Interviewer: How does the starting minibinder sit on its target, a bacterial CENP-V/GFA domain-containing protein?

The target is: MIHSGSCHCGGVLFTVNYEPVELTTCDCSLCIKRNALMVKVPEAALSLQEGHELLATYEWNSRMAKHHFCRQCGIYVFHRKRAAPDHFGVNVFCLDGFDVGSLPVRATDGKGMSVVSDAPRDEWPGPRPSGIRGTPKEIATPSY

The starting design is: QTFLEEFGEGAKELGLNLNVSALRGIENPEDLAPEDRELYERLRAQVRAGEVTSLEQYLAVYRELRRIQQRFRQRQQ

Predicted structure:
């Protein structure tokens, strides 16, 4: 299923071709202030459909994460993840046809590996082998 | 059933979840500026004639309908 998504003013339009199984939060100093509930999606699954001229970028700390928001209405839409650069975090409340209440929420440690990373399974849940092969850069990094 | 509802149902049958409620306010094309009314009616005719059959085509129509709605909302301010 492909989900459309947008900022508040509608000027930024994107699609996500991915069915997430969980939501994430983060307690880093940026995420606390923007109060985001997110889904983690592969880079290839995110496509900007309209509004690349409205899409502003904020970077901080190591400048590896690129946080995108609409310069017109201020809404954070998605960001390239620092620890998993072949993935995006997407503001779940910008996604259409998505039942937020049906998914579990996973808290991540924004200053280090999270409680999830302490699980004896995978380390940090991305990147995984499939995400590295043939991830199309041009889809996830719009020309602005 | 309105055209916008019909359009959203068609997209959903192809696996595309659109926000049809974001198109609220343009259900009556008579309220649109002349150029947008003509565009809306052309898009509606294409959908109803069965010319819109792919996910890509549904997204293209949706983008144009979203642009019409945004221009309409700006006029109401």
């Amino acid at each position: 299923m492909i989900h459309s998504g947008s900022c508040h003013c509608g000027g930024v339009l994107f699609t996500v071709n991915y069915e997430p199984v969980e939501l994430t939060t983060c307690d880093c100093s940026l995420c606390i202030k923007r109060n985001a509930l997110m889904v983690k999606v592969p880079e290839a699954a995110l496509s900007l459909q309209e509004g690349h001229e409205l899409l502003a970028t904020y970077e901080w700390n190591s400048r590896m994460a690129k946080h995108h928001f609409c310069r017109q209405c201020g809404i954070y839409v998605f960001h390239r993840k620092r620890a998993a650069p072949d993935h995006f975090g997407v503001n779940v409340f910008c996604l259409d046809g998505f039942d937020v209440g049906s998914l579990p929420v996973r808290a991540t440690d924004g200053k280090g590996m999270s409680v999830v990373s302490d699980a004896p399974r995978d380390e940090w849940p991305g990147p995984r082998p499939s995400g590295i092969r043939g991830t199309p850069k041009e889809i996830a990094t719009p020309s602005y | 059933q309105t055209f916008l509802e019909e359009f959203g149902e068609g997209a959903k049958e192809l696996g595309l979840n659109l926000n049809v409620s974001a198109l609220r306010g343009i259900e009556n094309p008579e309220d649109l500026a002349p150029e947008d009314r003509e565009l809306y009616e052309r898009l509606r005719a294409q959908v109803r004639a069965g010319e819109v059959t792919s996910l890509e085509q549904y997204l293209a129509v949706y983008r144009e309908l979203r642009r019409i709605q945004q221009r309409f909302r700006q006029r109401q301010q």

Designer: A binder loop runs along the target's N-terminus, with G15 and N17 making backbone hydrogen bonds there and N19 bonding to target D96. The binder's third helix lies across target L13 and T15 and makes polar contacts with target G10, Q49 and E50. These structures and all the binding effects, however plausible, are computed rather than measured.

Interviewer: What happens with the binder mutations L59→Q and R66→M?

Designer: In the third helix, L59 rests against target T15, while R66 grazes target S6, G10 and L13. The variant is predicted to bind worse than the start and cannot be placed reliably. Polar glutamine may suit the T15 contact poorly, though either mutation could be responsible.

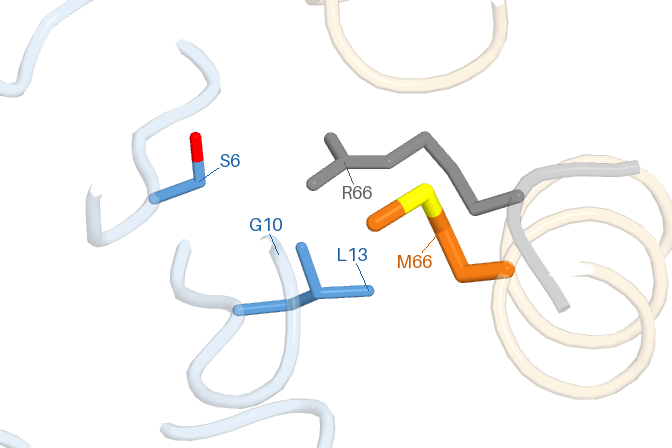
R66→M is shown with the old side chain gray, the new one orange, and target S6, G10 and L13 blue. The close-ups each come from a single predicted structure, whose polar contacts are dashed; the discussion ignores those that don't recur across predictions.

Interviewer: And N17→W, L55→V and R66→T?

Designer: Loop residue N17 lies against target M1 and bonds to target I2 and S4. Third-helix L55 brushes target I2, and R66 has only its light contacts. This scores below the start. Its placement is uncertain, but tryptophan might crowd the loop's backbone pairing.

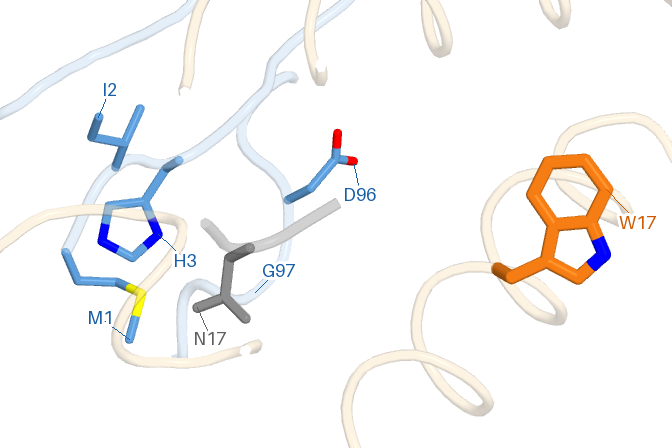
N17→W is overlaid on the earlier pose beside target M1, I2, H3, D96 and G97.

Interviewer: What about N17→V with R66→G?

Designer: These replace the same backbone-pairing asparagine and lightly touching arginine. Together they are expected to hurt, and no dependable arrangement emerges. Glycine's flexibility could destabilize the third helix.

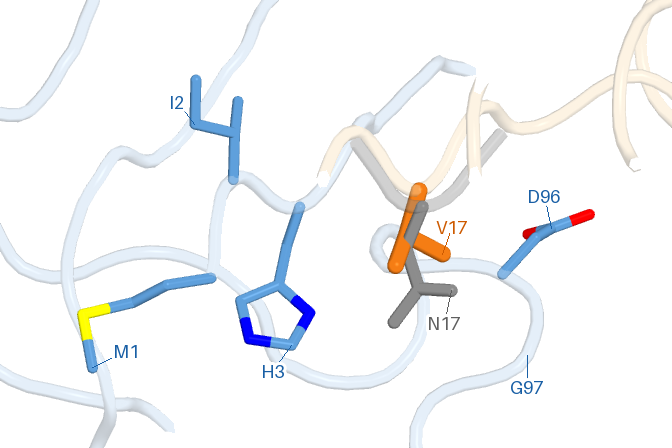
N17→V appears near target M1, I2, H3, D96 and G97.

Interviewer: How do N19→Q and Y62→F fare?

Designer: Loop residue N19 hydrogen-bonds to target D96, and third-helix Y62 leans on target L13. Predicted binding is weaker, with no trustworthy pose. Glutamine's extra length or the missing tyrosine hydroxyl might matter.

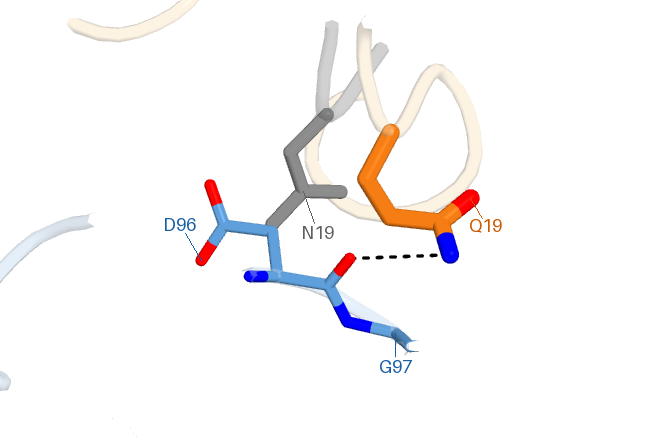
N19→Q appears beside target D96 and G97.

Interviewer: Suppose N17→W comes with R63→H?

Designer: N17 pairs with the target's N-terminus, while third-helix R63 touches target L13 and hydrogen-bonds to target Q49. The combination is predicted to diminish binding. The new contacts are unresolved, though histidine may lack arginine's reach.

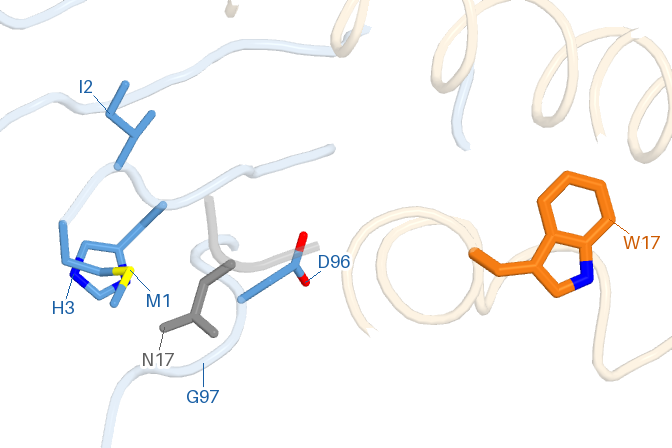
N17→W is laid onto the earlier pose near target M1, I2, H3, D96 and G97.

Interviewer: What of L18→F, N19→Y and R63→K?

Designer: Loop residue L18 skims target S4 and D96, while N19 and R63 bond to target D96 and Q49 respectively. The variant scores below the start and has no reliable placement. Two aromatic rings may be too bulky for this loop.

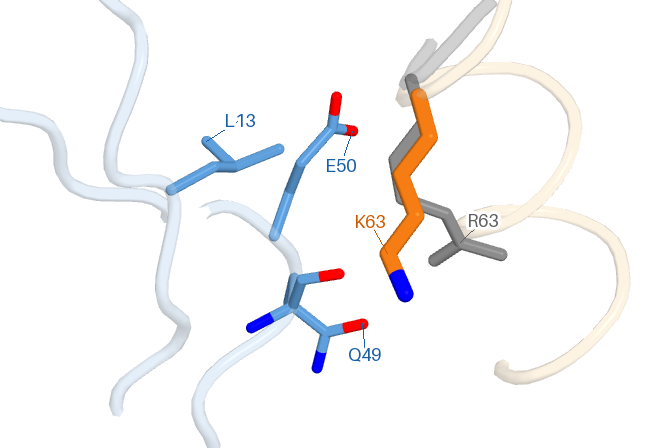
R63→K is overlaid on the earlier pose with target L13, Q49 and E50.

Interviewer: And L18→I with L55→A?

Designer: Both leucines make marginal contact, L18 with target S4 and D96, L55 with target I2. This variant is predicted to bind far better and becomes the current lead. The new side chains touch just as lightly, but other contacts shift. R63 leaves target L13, moves its hydrogen bond to target Q49's backbone and gains a salt bridge with target E50. R66 settles against target L13, while N19 loses its bond to target D96. The pair may act indirectly, by changing how loop and helix sit.

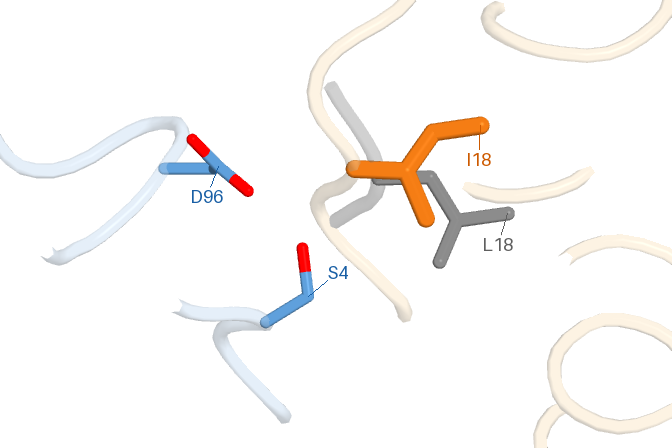
L18→I appears beside target S4 and D96.

Interviewer: From there, what do I18→L and R67→A do?

Designer: I18 grazes target S4 and D96, and third-helix R67 forms a salt bridge with target E50. Predicted binding is far weaker than the current lead's. Leucine keeps the light contacts and R63 regains target L13, but A67 has no lasting contact. Losing that link to target E50 is a plausible cause, although reverting position 18 may also count.

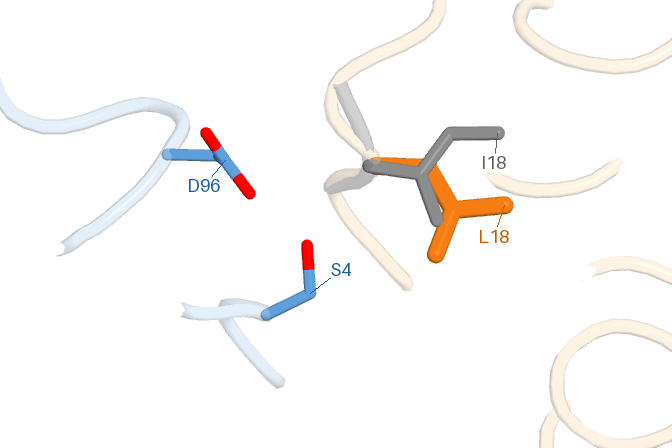
I18→L appears beside target S4 and D96.

Interviewer: How about N17→A, A22→R and R67→H?

Designer: Besides its backbone bonds, N17 now touches target M1 and G97. Loop residue A22 has no stable contact, and R67 pairs with target E50. These mutations are expected to help, and all enter the current lead. A17 keeps the backbone bonds and lies against target M1 and H3. R22 hydrogen-bonds to target S6 and the backbone of target C7 and H8. H67 rests against target E50 with a hydrogen bond, and R63 shifts its packing from target Q49 to L13. Arginine's reach and multiple donors probably extend the interface, though its effect is not isolated.

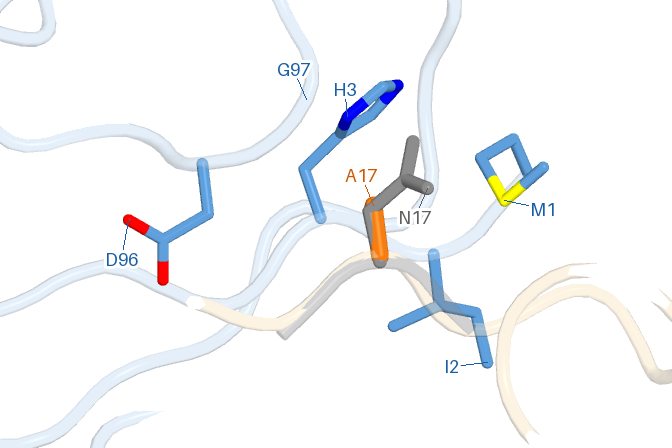
N17→A appears with target M1, I2, H3, D96 and G97.

Interviewer: What about E9→R and E38→A?

Designer: These glutamates, in the first and second helices, make no steady contact with the target. Predicted binding is about the same, so neither mutation is kept. The replacements also stay clear of the target, which probably explains it.

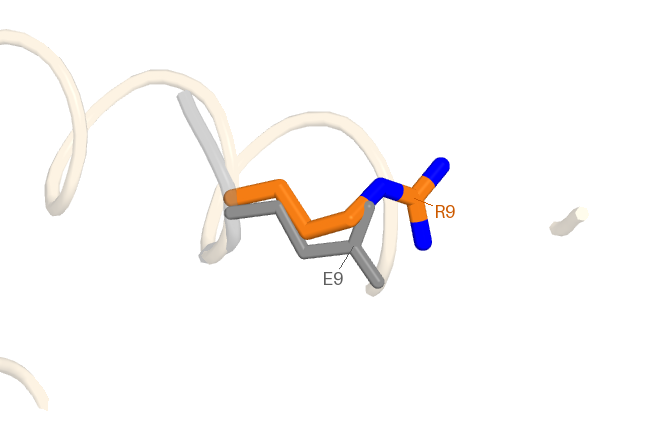
E9→R is shown with no target residue close enough to draw.

Interviewer: And G15→W, N19→F and Q70→N?

Designer: G15 pairs with target I2's backbone, N19 now has a backbone hydrogen bond to target D96, and third-helix Q70 brushes target G10. The variant scores far below the current lead, and its position is unresolved. Large rings may distort the loop, especially where glycine allows unusual backbone angles.

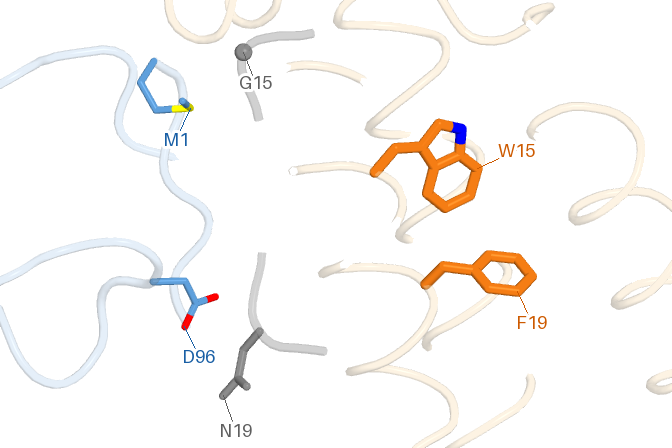
G15→W and N19→F are overlaid on the earlier pose near target M1 and D96.

Interviewer: What follows from R22→N and Q70→Y?

Designer: R22 bonds to target S6, C7 and H8, while Q70 just reaches target G10. The pair is predicted to diminish binding. N22 only skims target S6 and D96, and Y70 finds no stable partner. Asparagine is polar but seems too short to replace arginine here.

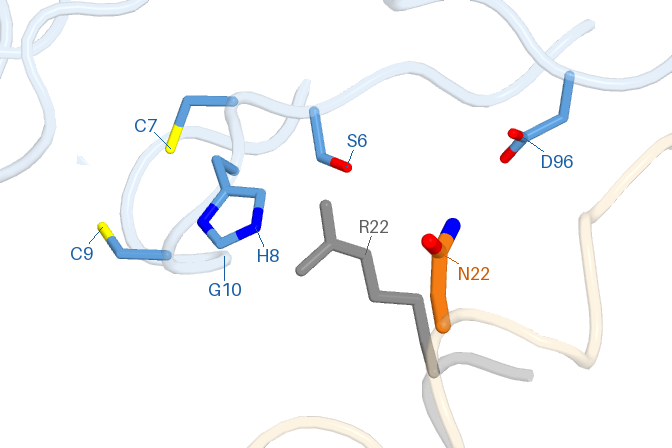
R22→N appears with target S6, C7, H8, C9, G10 and D96.

Interviewer: How do K12→R and L14→A fare?

Designer: Both lie in the first helix, where K12 grazes target M1 and L14 has no lasting target contact. They are predicted to boost binding and join the current lead. R12 lightly touches target M1 and G97, and A14 stays unengaged, so the contacts do not explain the gain.

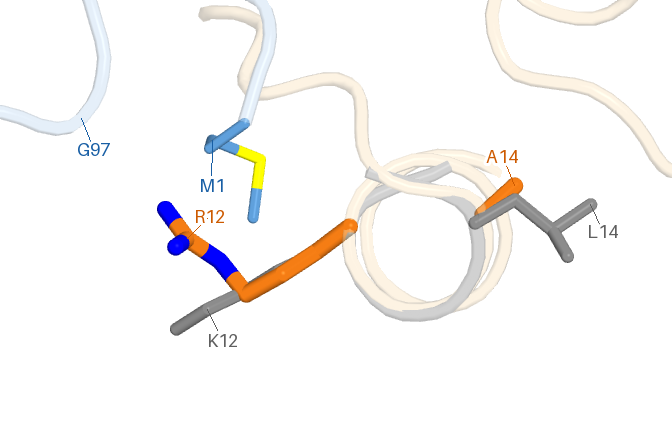
K12→R and L14→A appear near target M1 and G97, with the old binder laid onto the new pose.

Interviewer: What about A17→K with R22→M?

Designer: A17 lies against target M1 and H3, and R22 bonds to target S6, C7 and H8. This is predicted to bind worse. K17 keeps the backbone pairing and adds target G97, while Q70 and R73 gain bonds to the backbone of target G10 and C9 respectively. However, M22 makes only glancing contacts, and N19 loses its backbone bond to target D96. Methionine has length but no side-chain donors, which likely matters.

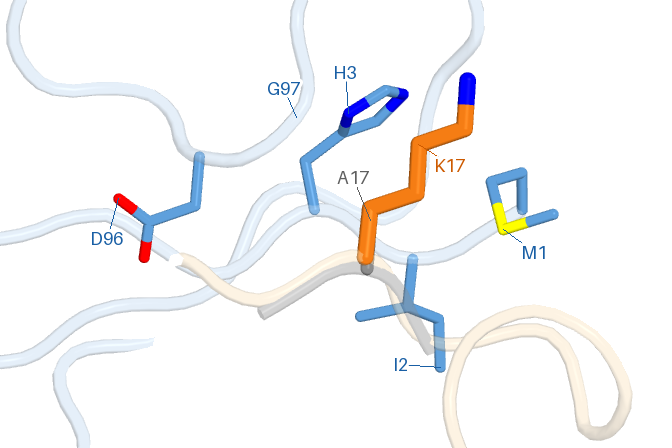
A17→K appears with target M1, I2, H3, D96 and G97.

Interviewer: And Q57→M, A60→S and Y62→F?

Designer: All sit in the third helix. Q57 and A60 have no steady target partner, and Y62 now only brushes target S4 and L13. The set is expected to hurt greatly, yet the contacts look unchanged and offer no explanation. Both variants carrying F62 lose ground, hinting that the hydroxyl matters, but neither isolates it.

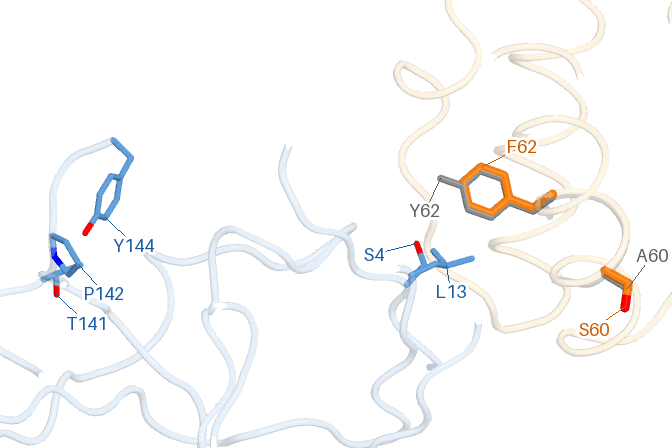
Y62→F and A60→S appear with target S4, L13, T141, P142 and Y144.

Interviewer: What do A17→Q and R22→A do?

Designer: A17 pairs with target I2 and S4, and R22 holds target S6, C7 and H8. The variant scores below the current lead. Q17 preserves the pairing and adds target G97, but A22 has no stable contact. Losing arginine's hydrogen bonds again seems the likelier cause.

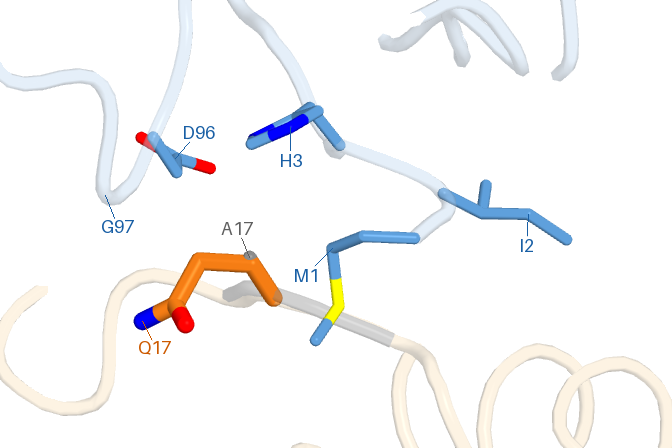
A17→Q appears with target M1, I2, H3, D96 and G97.

Interviewer: How about L39→K and L59→V?

Designer: Second-helix L39 has no lasting target contact, while L59 rests against target T15 and Q49. Predicted binding is much weaker. V59 keeps only target Q49, and A17 loses target H3, although R66 gains packing against target G10. Valine may be too short to span the patch, and lysine could disturb the binder's own fold.

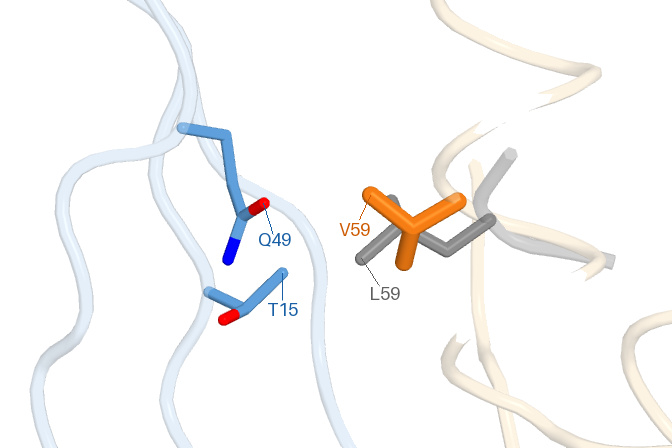
L59→V appears beside target T15 and Q49.

Interviewer: Which design comes out best overall?

Designer: The one carrying K12→R, L14→A, N17→A, L18→I, A22→R, L55→A and R67→H. It is predicted to bind far better than the start, with a confidently modelled interface.

Its sequence is: QTFLEEFGEGAREAGLAINVSRLRGIENPEDLAPEDRELYERLRAQVRAGEVTSAEQYLAVYRELRHIQQRFRQRQQ

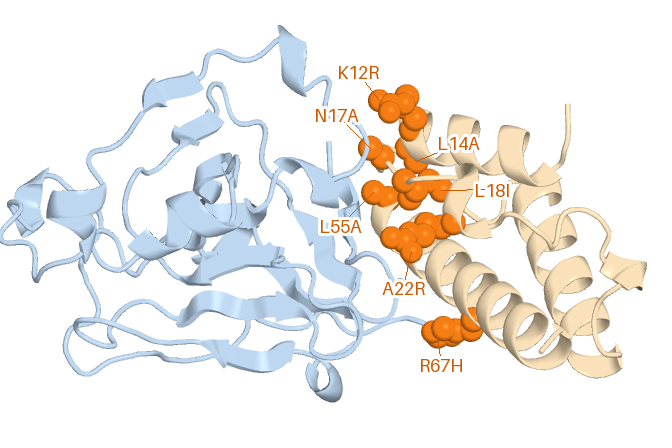
The final complex shows the target pale blue, the binder pale orange and the side chains that differ from the start as orange spheres.

Interviewer: So what does this target want from a binder?

Designer: The predictions favor a loop whose backbone pairs with target I2 and S4, with small residues at binder positions 15 and 17, L16 against target I2, and N19 beside target D96. At binder position 22, they favor a long hydrogen-bond donor, arginine, reaching target S6, C7 and H8.

On the third helix, they favor leucine at 59 spanning target T15 and Q49, arginines at 63 and 66 lying against target L13 and bonding to nearby backbone, and polar partners for target E50 at 63 and 67. I18 with A55, and R12 with A14, are favored as pairs despite little direct contact.

They argue against aromatic rings at binder positions 15 and 17 to 19, shortening 22 or 59, alanine at 67 and possibly removing Y62's hydroxyl. Since the mutations come in groups, each single-position preference remains an inference.